Q: A tryptophan in a loop of ribosomal protein eL8/eL30/eS12/Gadd45 domain-containing protein marks the site for this nanobody.

The target sequence is: MPGNILFALSLCRKAGALVMGFDSVKDSVGKGKAQLVLCAGDLSEGTRRRVGAFCEDWVEVADLPETQFALAQISKKTTGVFAVTDPELAKLCRKNLAAQAANQKEERPCQ

The starting nanobody is: QVQLQESGGGLVQAGGSLRLSCAASGNTSSVRSVGWYRQAPGKEREFVAAILRLNLTFYADSVKGRFTISRDNAKNTVYLQMNSLKPEDTAVYYCASRARGYWGQGTQVTVSS

Structure prediction before any mutation:
Amino acid sequence: MPGNILFALSLCRKAGALVMGFDSVKDSVGKGKAQLVLCAGDLSEGTRRRVGAFCEDWVEVADLPETQFALAQISKKTTGVFAVTDPELAKLCRKNLAAQAANQKEERPCQ
Amino acid sequence: QVQLQESGGGLVQAGGSLRLSCAASGNTSSVRSVGWYRQAPGKEREFVAAILRLNLTFYADSVKGRFTISRDNAKNTVYLQMNSLKPEDTAVYYCASRARGYWGQGTQVTVSS
């Protein structure tokens, strides 16, 4: 059972619960459908600020370590902004992000 | 911590209007965006409208053009003006700071035909 975000996002896409692209995500947030917004790790500062502006403290935003290139495995197009619209799948995404971060800390035991 | 208190609900005939208020108290500086949700008996809670700190507003498609959300920062109060009300708008209306998890107790709106 992988504790990584790419697995969780693939489940979201298969369930029809993954919104992809800046404009589509902004629309999803504006209609109250987005439960979690996710930003690629290499998203430009300007674009990330624009995401923050329409989410504020209204919708949670998670910054992913994965690049847009890595995320293209899921989206099948280059985009750095995603939203999950299903509440239970958003919980899964949060859980897998937390688990992934914990595993990355374990892989660096000597600092 | 923040408390949210709704007021302004009641019984109104179809085609009528109501204005709901959401008063925030406590540490209100930690609450920047506020929204309205509603829940009819036996149905899931659904999004109605939201207002963000810079007065960007969001509306569900079902209420666009009929409902208007606004804010009075001096009173720490958010308003929902509901016009052209329909029986389908009957629900308990809740105000919320969604990302912070603060919810009011709800106010009943009943639209009779």
């Amino acid at each position: 059972m992988p504790g990584n975000i790419l697995f969780a996002l693939s489940l979201c896409r298969k369930a029809g619960a993954l919104v992809m692209g800046f404009d589509s995500v902004k629309d999803s947030v504006g209609k109250g459908k987005a439960q979690l917004v996710l930003c690629a790790g290499d998203l430009s500062e300007g674009t990330r600020r624009r995401v923050g502006a329409f989410c504020e403290d209204w919708v949670e935003v998670a910054d992913l370590p994965e690049t847009q290139f890595a995320l293209a495995q899921i989206s099948k197009k280059t985009t750095g902004v995603f939203a999950v619209t299903d509440p239970e799948l958003a919980k899964l995404c949060r859980k897998n992000l937390a688990a992934q971060a914990a595993n990355q800390k374990e892989e660096r035991p000597c600092q | 911590q923040v408390q949210l208190q709704e007021s302004g609900g009641g019984l109104v005939q179809a085609g009528g209007s109501l204005r709901l208020s959401c008063a925030a108290s406590g540490n209100t500086s930690s609450v920047r965006s506020v929204g309205w949700y509603r829940q009819a008996p036996g149905k899931e809670r659904e999004f109605v409208a939201a207002i963000l700190r810079l007065n960007l507003t969001f509306y569900a498609d079902s209420v666009k053009g009929r409902f208007t959300i606004s804010r009075d920062n001096a009173k720490n109060t958010v308003y929902l003006q509901m016009n052209s009300l329909k029986p389908e708008d009957t629900a308990v209306y809740y105000c919320a700071s969604r990302a912070r998890g603060y919810w009011g107790q709800g106010t009943q709106v009943t639209v009779s035909s």

How do they meet?

A: The target's Trp58 lies against the binder's Ser33, Tyr37, Phe47, Ala50, Leu52, Phe58, Arg98 and Ala99, numbered sequentially rather than by an antibody scheme. Beside it, target Glu56 and Asp57 form hydrogen bonds with the binder. However plausible, all structures and binding effects here are computed, not measured.

Q: Each step alters the reference, the best binder so far. What comes of Val31 to Arg and Gly35 to Trp in CDR1, with Ala50 to Ile in CDR2?

A: The variant scores far below the reference and has no reliable pose. Binder Val31 only grazes target Asp57, while Gly35 and Ala50 lie by target Trp58. Added bulk may crowd that ring, but no replacement is isolated.

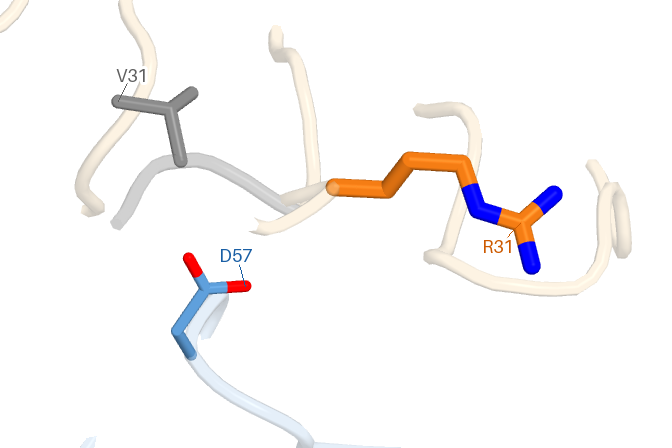
Val31 to Arg near target Asp57, overlaid on the earlier pose, with the old side chain gray, the new orange and the target blue. Here and below, any dashes link polar atoms that lie close in one sampled model; the description keeps to bonds found in a majority of the models.

Q: What about Ser30 to Lys, Tyr59 to Asn and Arg98 to Trp, one in each CDR?

A: Predicted binding is weaker, and the pose is uncertain. Binder Ser30 and Tyr59 are marginal, but Arg98 hydrogen-bonds to target Gln35 and the Ala34 backbone. Losing those bonds could contribute, though the effects cannot be separated.

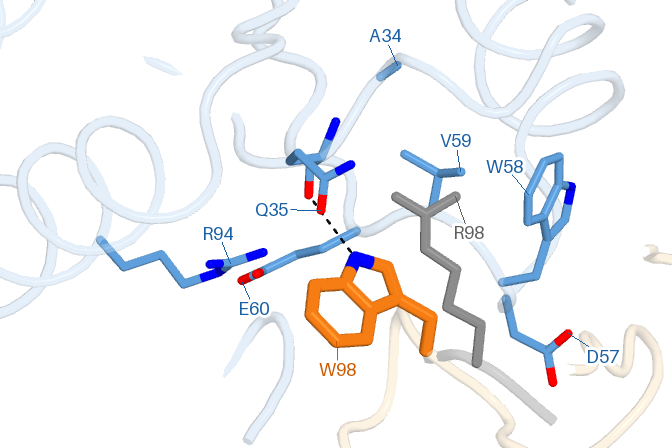
Arg98 to Trp, with target Ala34, Gln35 and Trp58.

Q: And Ala99 to Leu in CDR3?

A: It is predicted to bind better and becomes the reference. Alanine touches target Asp57 and Trp58; leucine also reaches Val59 and Glu60, although the backbone bond to Asp57 drops out. The broader nonpolar contact probably explains the gain.

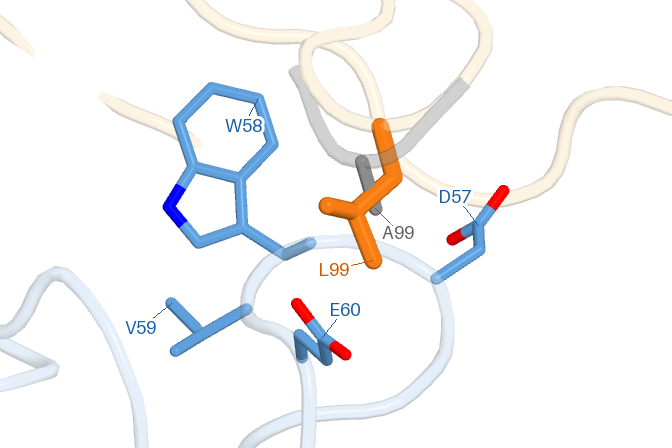
Ala99 to Leu, with target Asp57, Trp58, Val59 and Glu60.

Q: How does the binder's Phe58 to Trp, in CDR2, fare?

A: It scores far below the reference, with no dependable pose. Phenylalanine nestles against target Val29, Gly30, Phe54 and Trp58, a nonpolar patch that may lack room for a double ring.

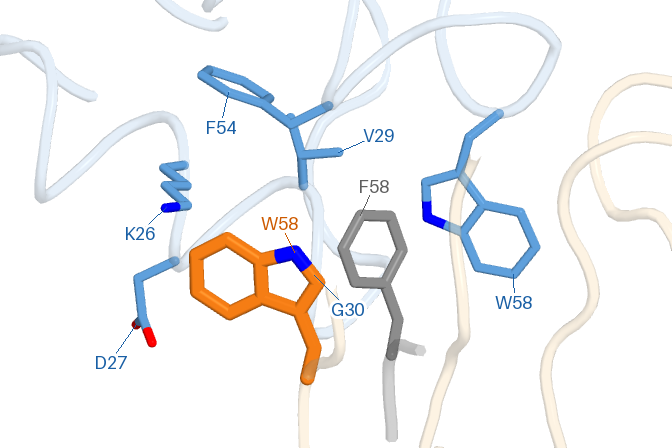
Binder Phe58 to Trp, with target Val29, Gly30, Phe54 and Trp58.

Q: What does Ser33 to Trp do in CDR1?

A: Predicted binding is much weaker, and no convincing pose emerges. Serine hydrogen-bonds to target Glu56 and Asp57 while touching Trp58. Tryptophan lacks the hydroxyl and probably cannot fit.

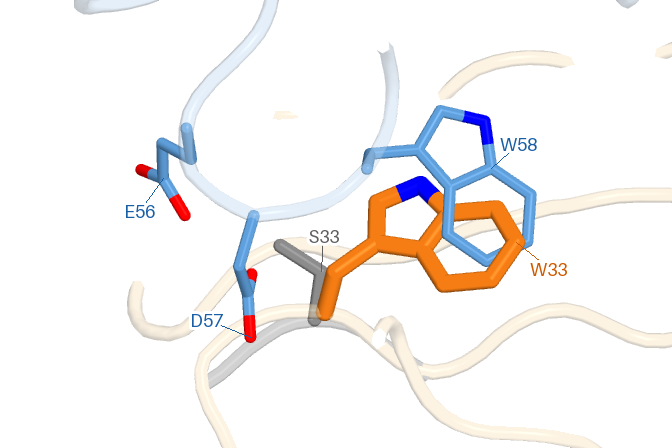
Ser33 to Trp, overlaid on the earlier pose, with target Glu56, Asp57 and Trp58.

Q: And Arg100 to Phe in CDR3?

A: It scores level with the reference, which stays. Arginine merely brushes target Asp57, and phenylalanine rests against it. An aromatic ring seems to gain little from an acidic neighbor.

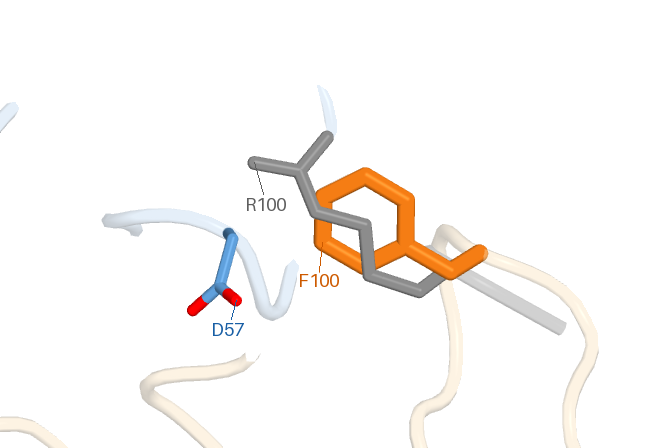
Arg100 to Phe beside target Asp57.

Q: Suppose the binder's Phe58 goes to Asp?

A: It is predicted to bind far worse, without a trustworthy pose. A charge replaces the ring against target Val29, Phe54 and Trp58. With the tryptophan result, this suggests that both size and nonpolar character matter here.

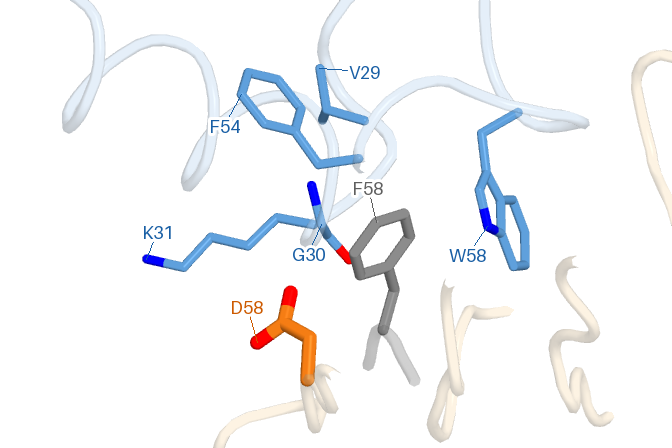
Binder Phe58 to Asp, with target Val29, Gly30, Phe54 and Trp58.

Q: What follows from Leu52 to Asn in CDR2?

A: Predicted binding is weaker. Asparagine bonds to the backbone of target Ala53 but gives up leucine's packing on Phe54, Glu56 and Trp58. Binder Ser33 also loses a bond to target Asp57. New polar contacts apparently cannot repay the lost fit.

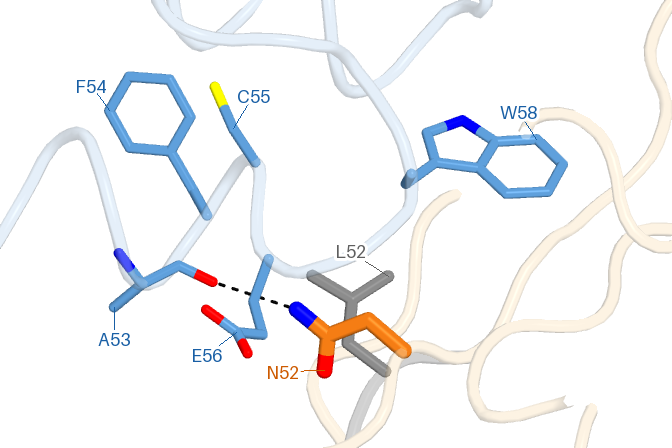
Leu52 to Asn, with target Ala53, Phe54, Glu56 and Trp58.

Q: How about Tyr59 to Ile in CDR2, with Arg100 to Pro and Gly101 to Gln in CDR3?

A: This scores above the reference and replaces it. Binder position 59 loses a backbone bond to target Gly30, and Pro100 and Gln101 make no lasting contact. Binder Leu99 gains a backbone bond to target Asp57, while Arg98 releases target Gln35. Proline might steady CDR3, but no replacement can be credited alone.

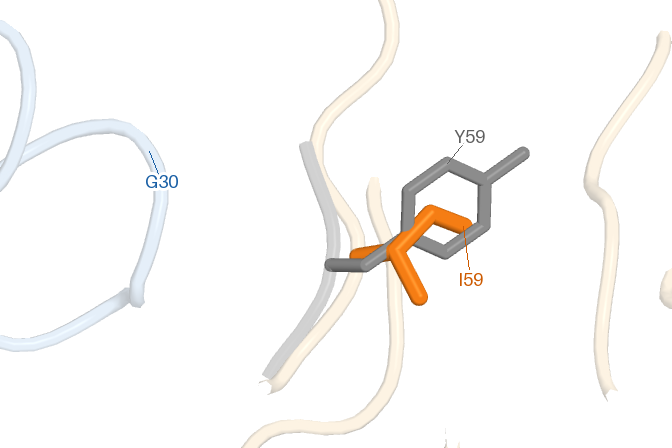
Tyr59 to Ile near target Gly30.

Q: And the binder's Arg32 to Gly in CDR1?

A: Predicted binding is stronger, so glycine is carried forward. Both residues bond to target Asp57 through their backbone, which needs no side chain. The contacts do not explain the gain.

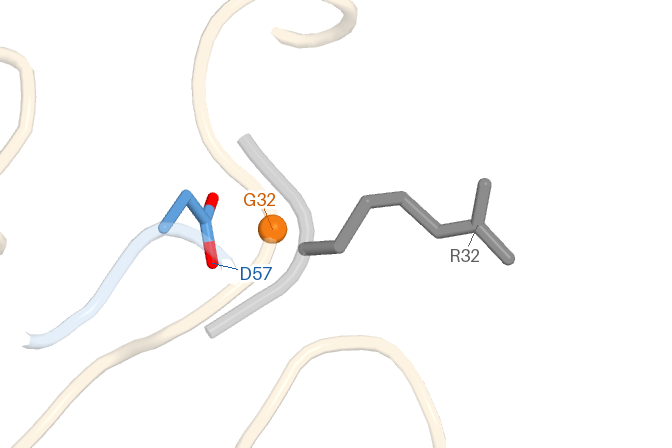
Binder Arg32 to Gly beside target Asp57.

Q: What happens with Ser33 to Gln?

A: It scores far below the reference, and its placement is unreliable. Glutamine can hydrogen-bond, but is probably too long for serine's niche against target Asp57 and Trp58, consistent with the tryptophan result.

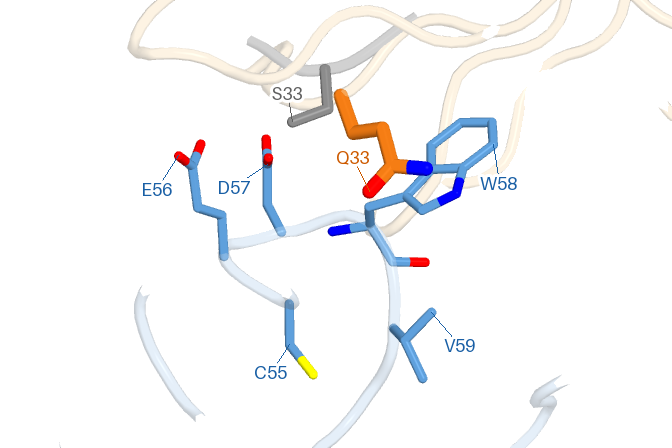
Ser33 to Gln, overlaid on the earlier pose, with target Glu56, Asp57 and Trp58.

Q: And Leu54 to His in CDR2?

A: The variant is predicted to bind better and becomes the reference. Histidine keeps leucine's backbone bond and packing with target Glu56 and adds a side-chain hydrogen bond. A polar ring plausibly suits this acidic neighbor.

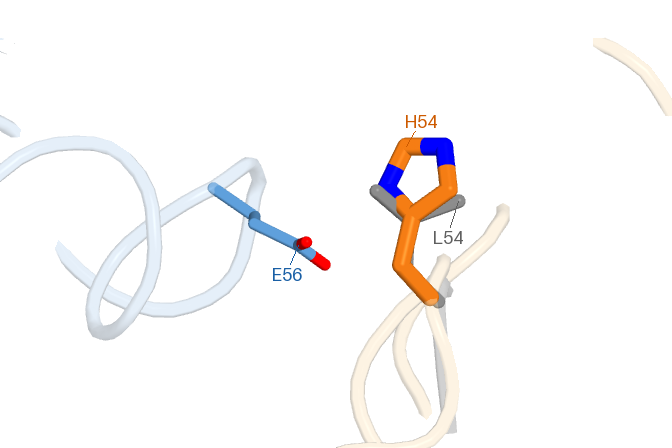
Leu54 to His beside target Glu56.

Q: What of Ser30 to Trp in CDR1?

A: Predicted binding is essentially unchanged, and serine stays. It only skims target Asp57, and tryptophan finds no stable partner. Binder Gly32 and Arg53 lose their bonds to Asp57 without evident cost.

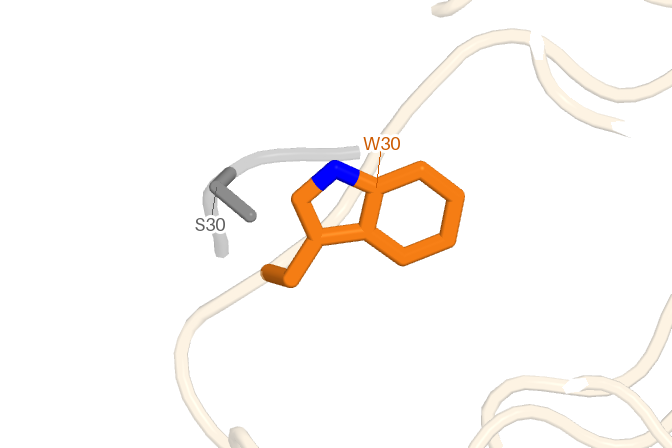
Ser30 to Trp, with no target residue close enough to draw.

Q: How does Leu99 to Arg compare?

A: It scores below the reference. Arginine retains the contacts with target Asp57, Val59 and Glu60 and adds Trp58, so contacts alone give no explanation. It forms no salt bridge, and its charge may be costly to bury.

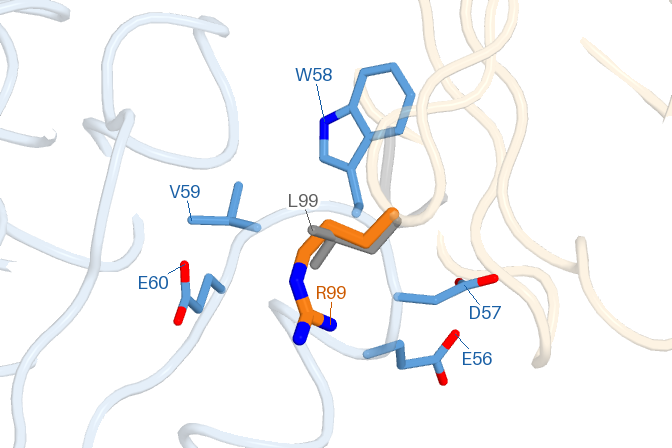
Leu99 to Arg, with target Asp57, Trp58, Val59 and Glu60.

Q: And Leu52 to Phe?

A: Predicted binding is far weaker. The ring keeps leucine's partners and adds target Cys55, but binder Arg53, His54 and Phe58 lose contacts with target Asp57, Glu56 and Trp58, respectively. The extra bulk probably displaces its neighbors.

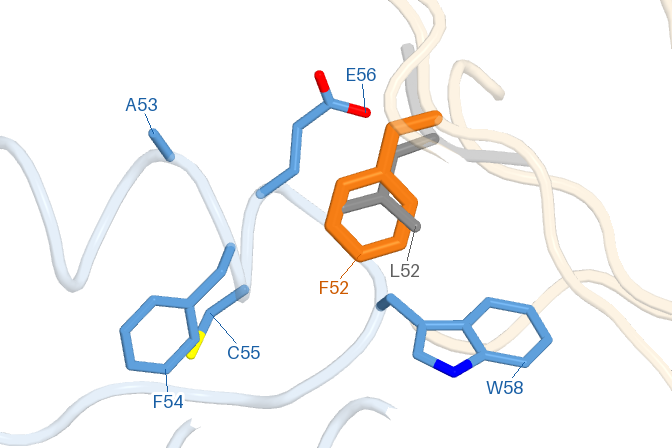
Leu52 to Phe, with target Phe54, Cys55, Glu56 and Trp58.

Q: What about Ile59 to Val in CDR2, with Ser97 to Asp and Leu99 to Tyr in CDR3?

A: Together they are predicted to bind much worse. Binder Val59 and Asp97 contribute little contact. Tyrosine bonds to the backbone of target Gln35 and Glu60 but abandons Asp57 and Val59, while binder Arg98 shifts from target Ala34 and Trp58 toward Asp57. This rearrangement may be the cost, though its source is unresolved.

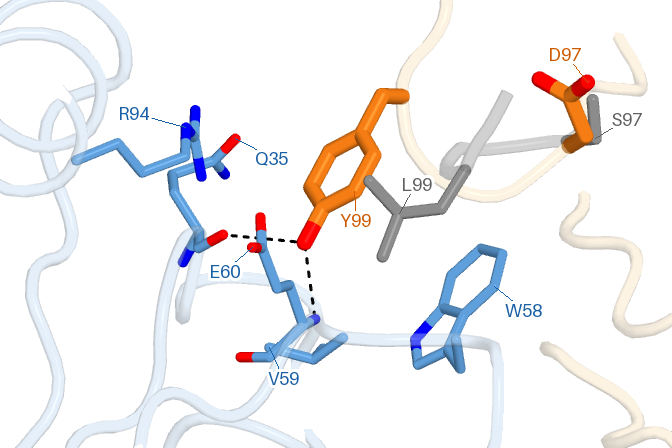
Leu99 to Tyr and Ser97 to Asp, with the old binder overlaid on the new pose, near target Gln35, Trp58 and Glu60.

Q: And Gly35 to Arg in CDR1, with Arg98 to Lys and Leu99 to Ile?

A: The combination scores far below the reference, and the pose moves. Binder Arg35 reaches the backbone of target Val29 and Gly30. Lysine trades arginine's bonds to target Ala34 and Trp58 for a salt bridge with Asp57, and isoleucine disengages. Binder Gly32 and Ser33 lose their bonds to Asp57. No single cause is isolated.

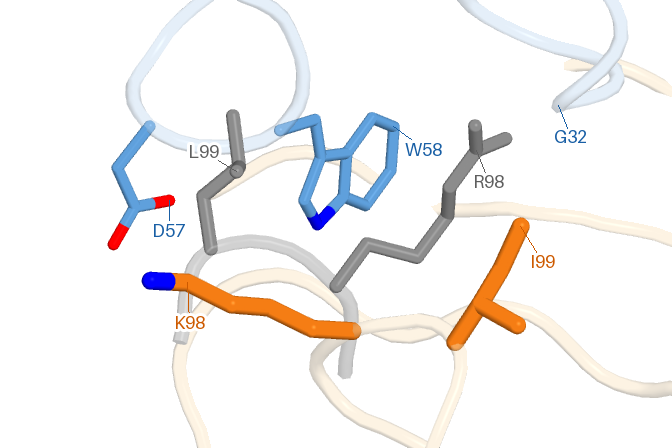
Arg98 to Lys and Leu99 to Ile, with the old binder overlaid on the new pose, near target Gly32, Asp57 and Trp58.

Q: What does Val34 to Phe do in CDR1?

A: It scores about the same, so valine stays. Either side chain hardly meets target Trp58, suggesting little to gain here. Binder Leu52 picks up target Cys55, while Arg98 releases target Ala34.

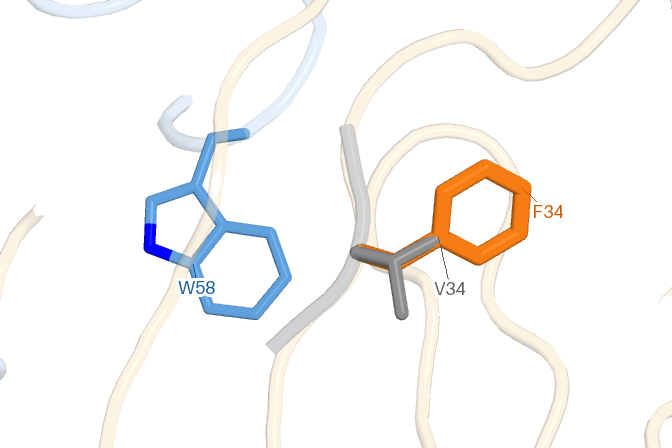
Val34 to Phe near target Trp58.

Q: And Ser33 to Asn, His54 to Leu and Leu99 to Pro together?

A: Predicted binding is much weaker, with no credible pose. Asparagine enlarges a seemingly tight position, leucine forfeits histidine's side-chain bond to target Glu56, and proline has no backbone NH to offer target Asp57. Any of these could contribute.

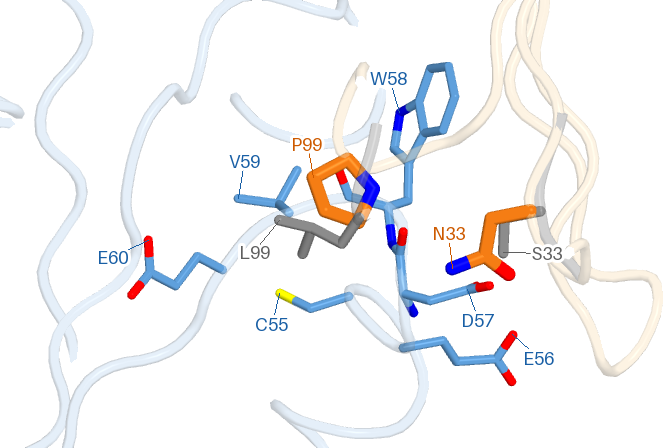
Ser33 to Asn and Leu99 to Pro, overlaid on the earlier pose, with target Glu56, Asp57, Trp58 and Val59.

Q: Which design is best overall?

A: The reference carrying Gly32, His54, Ile59, Leu99, Pro100 and Gln101 scores far above the start, with a confidently predicted interface.

Its sequence is: QVQLQESGGGLVQAGGSLRLSCAASGNTSSVGSVGWYRQAPGKEREFVAAILRHNLTFIADSVKGRFTISRDNAKNTVYLQMNSLKPEDTAVYYCASRLPQYWGQGTQVTVSS

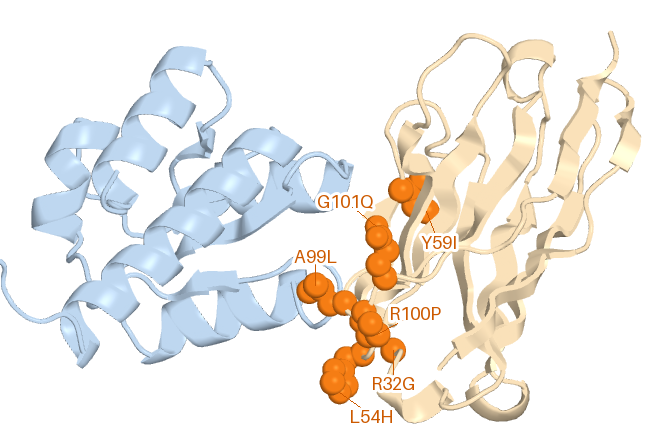
The final complex, target pale blue and binder pale orange, with side chains that differ from the start as orange spheres.

Q: What does this target want from a binder?

A: The predictions favor a close fit around target Trp58: a small serine at binder position 33, leucine at 52 and phenylalanine at 58. Binder Tyr37, Phe47, Ala50 and Arg98 complete the enclosure, and Asp61 pairs with target Lys31, though none of these is tested alone.

Along target Glu56 and Asp57, they favor backbone hydrogen bonds, glycine at binder position 32 and a hydrogen-bonding histidine at 54. Leucine at binder position 99 extends nonpolar contact to target Val59 and Glu60.

They disfavor larger side chains at binder positions 33, 52 and 58, a polar residue at 52, aspartate at 58 and arginine at 99. Aromatic rings at binder positions 30, 34 and 100 bring no predicted gain.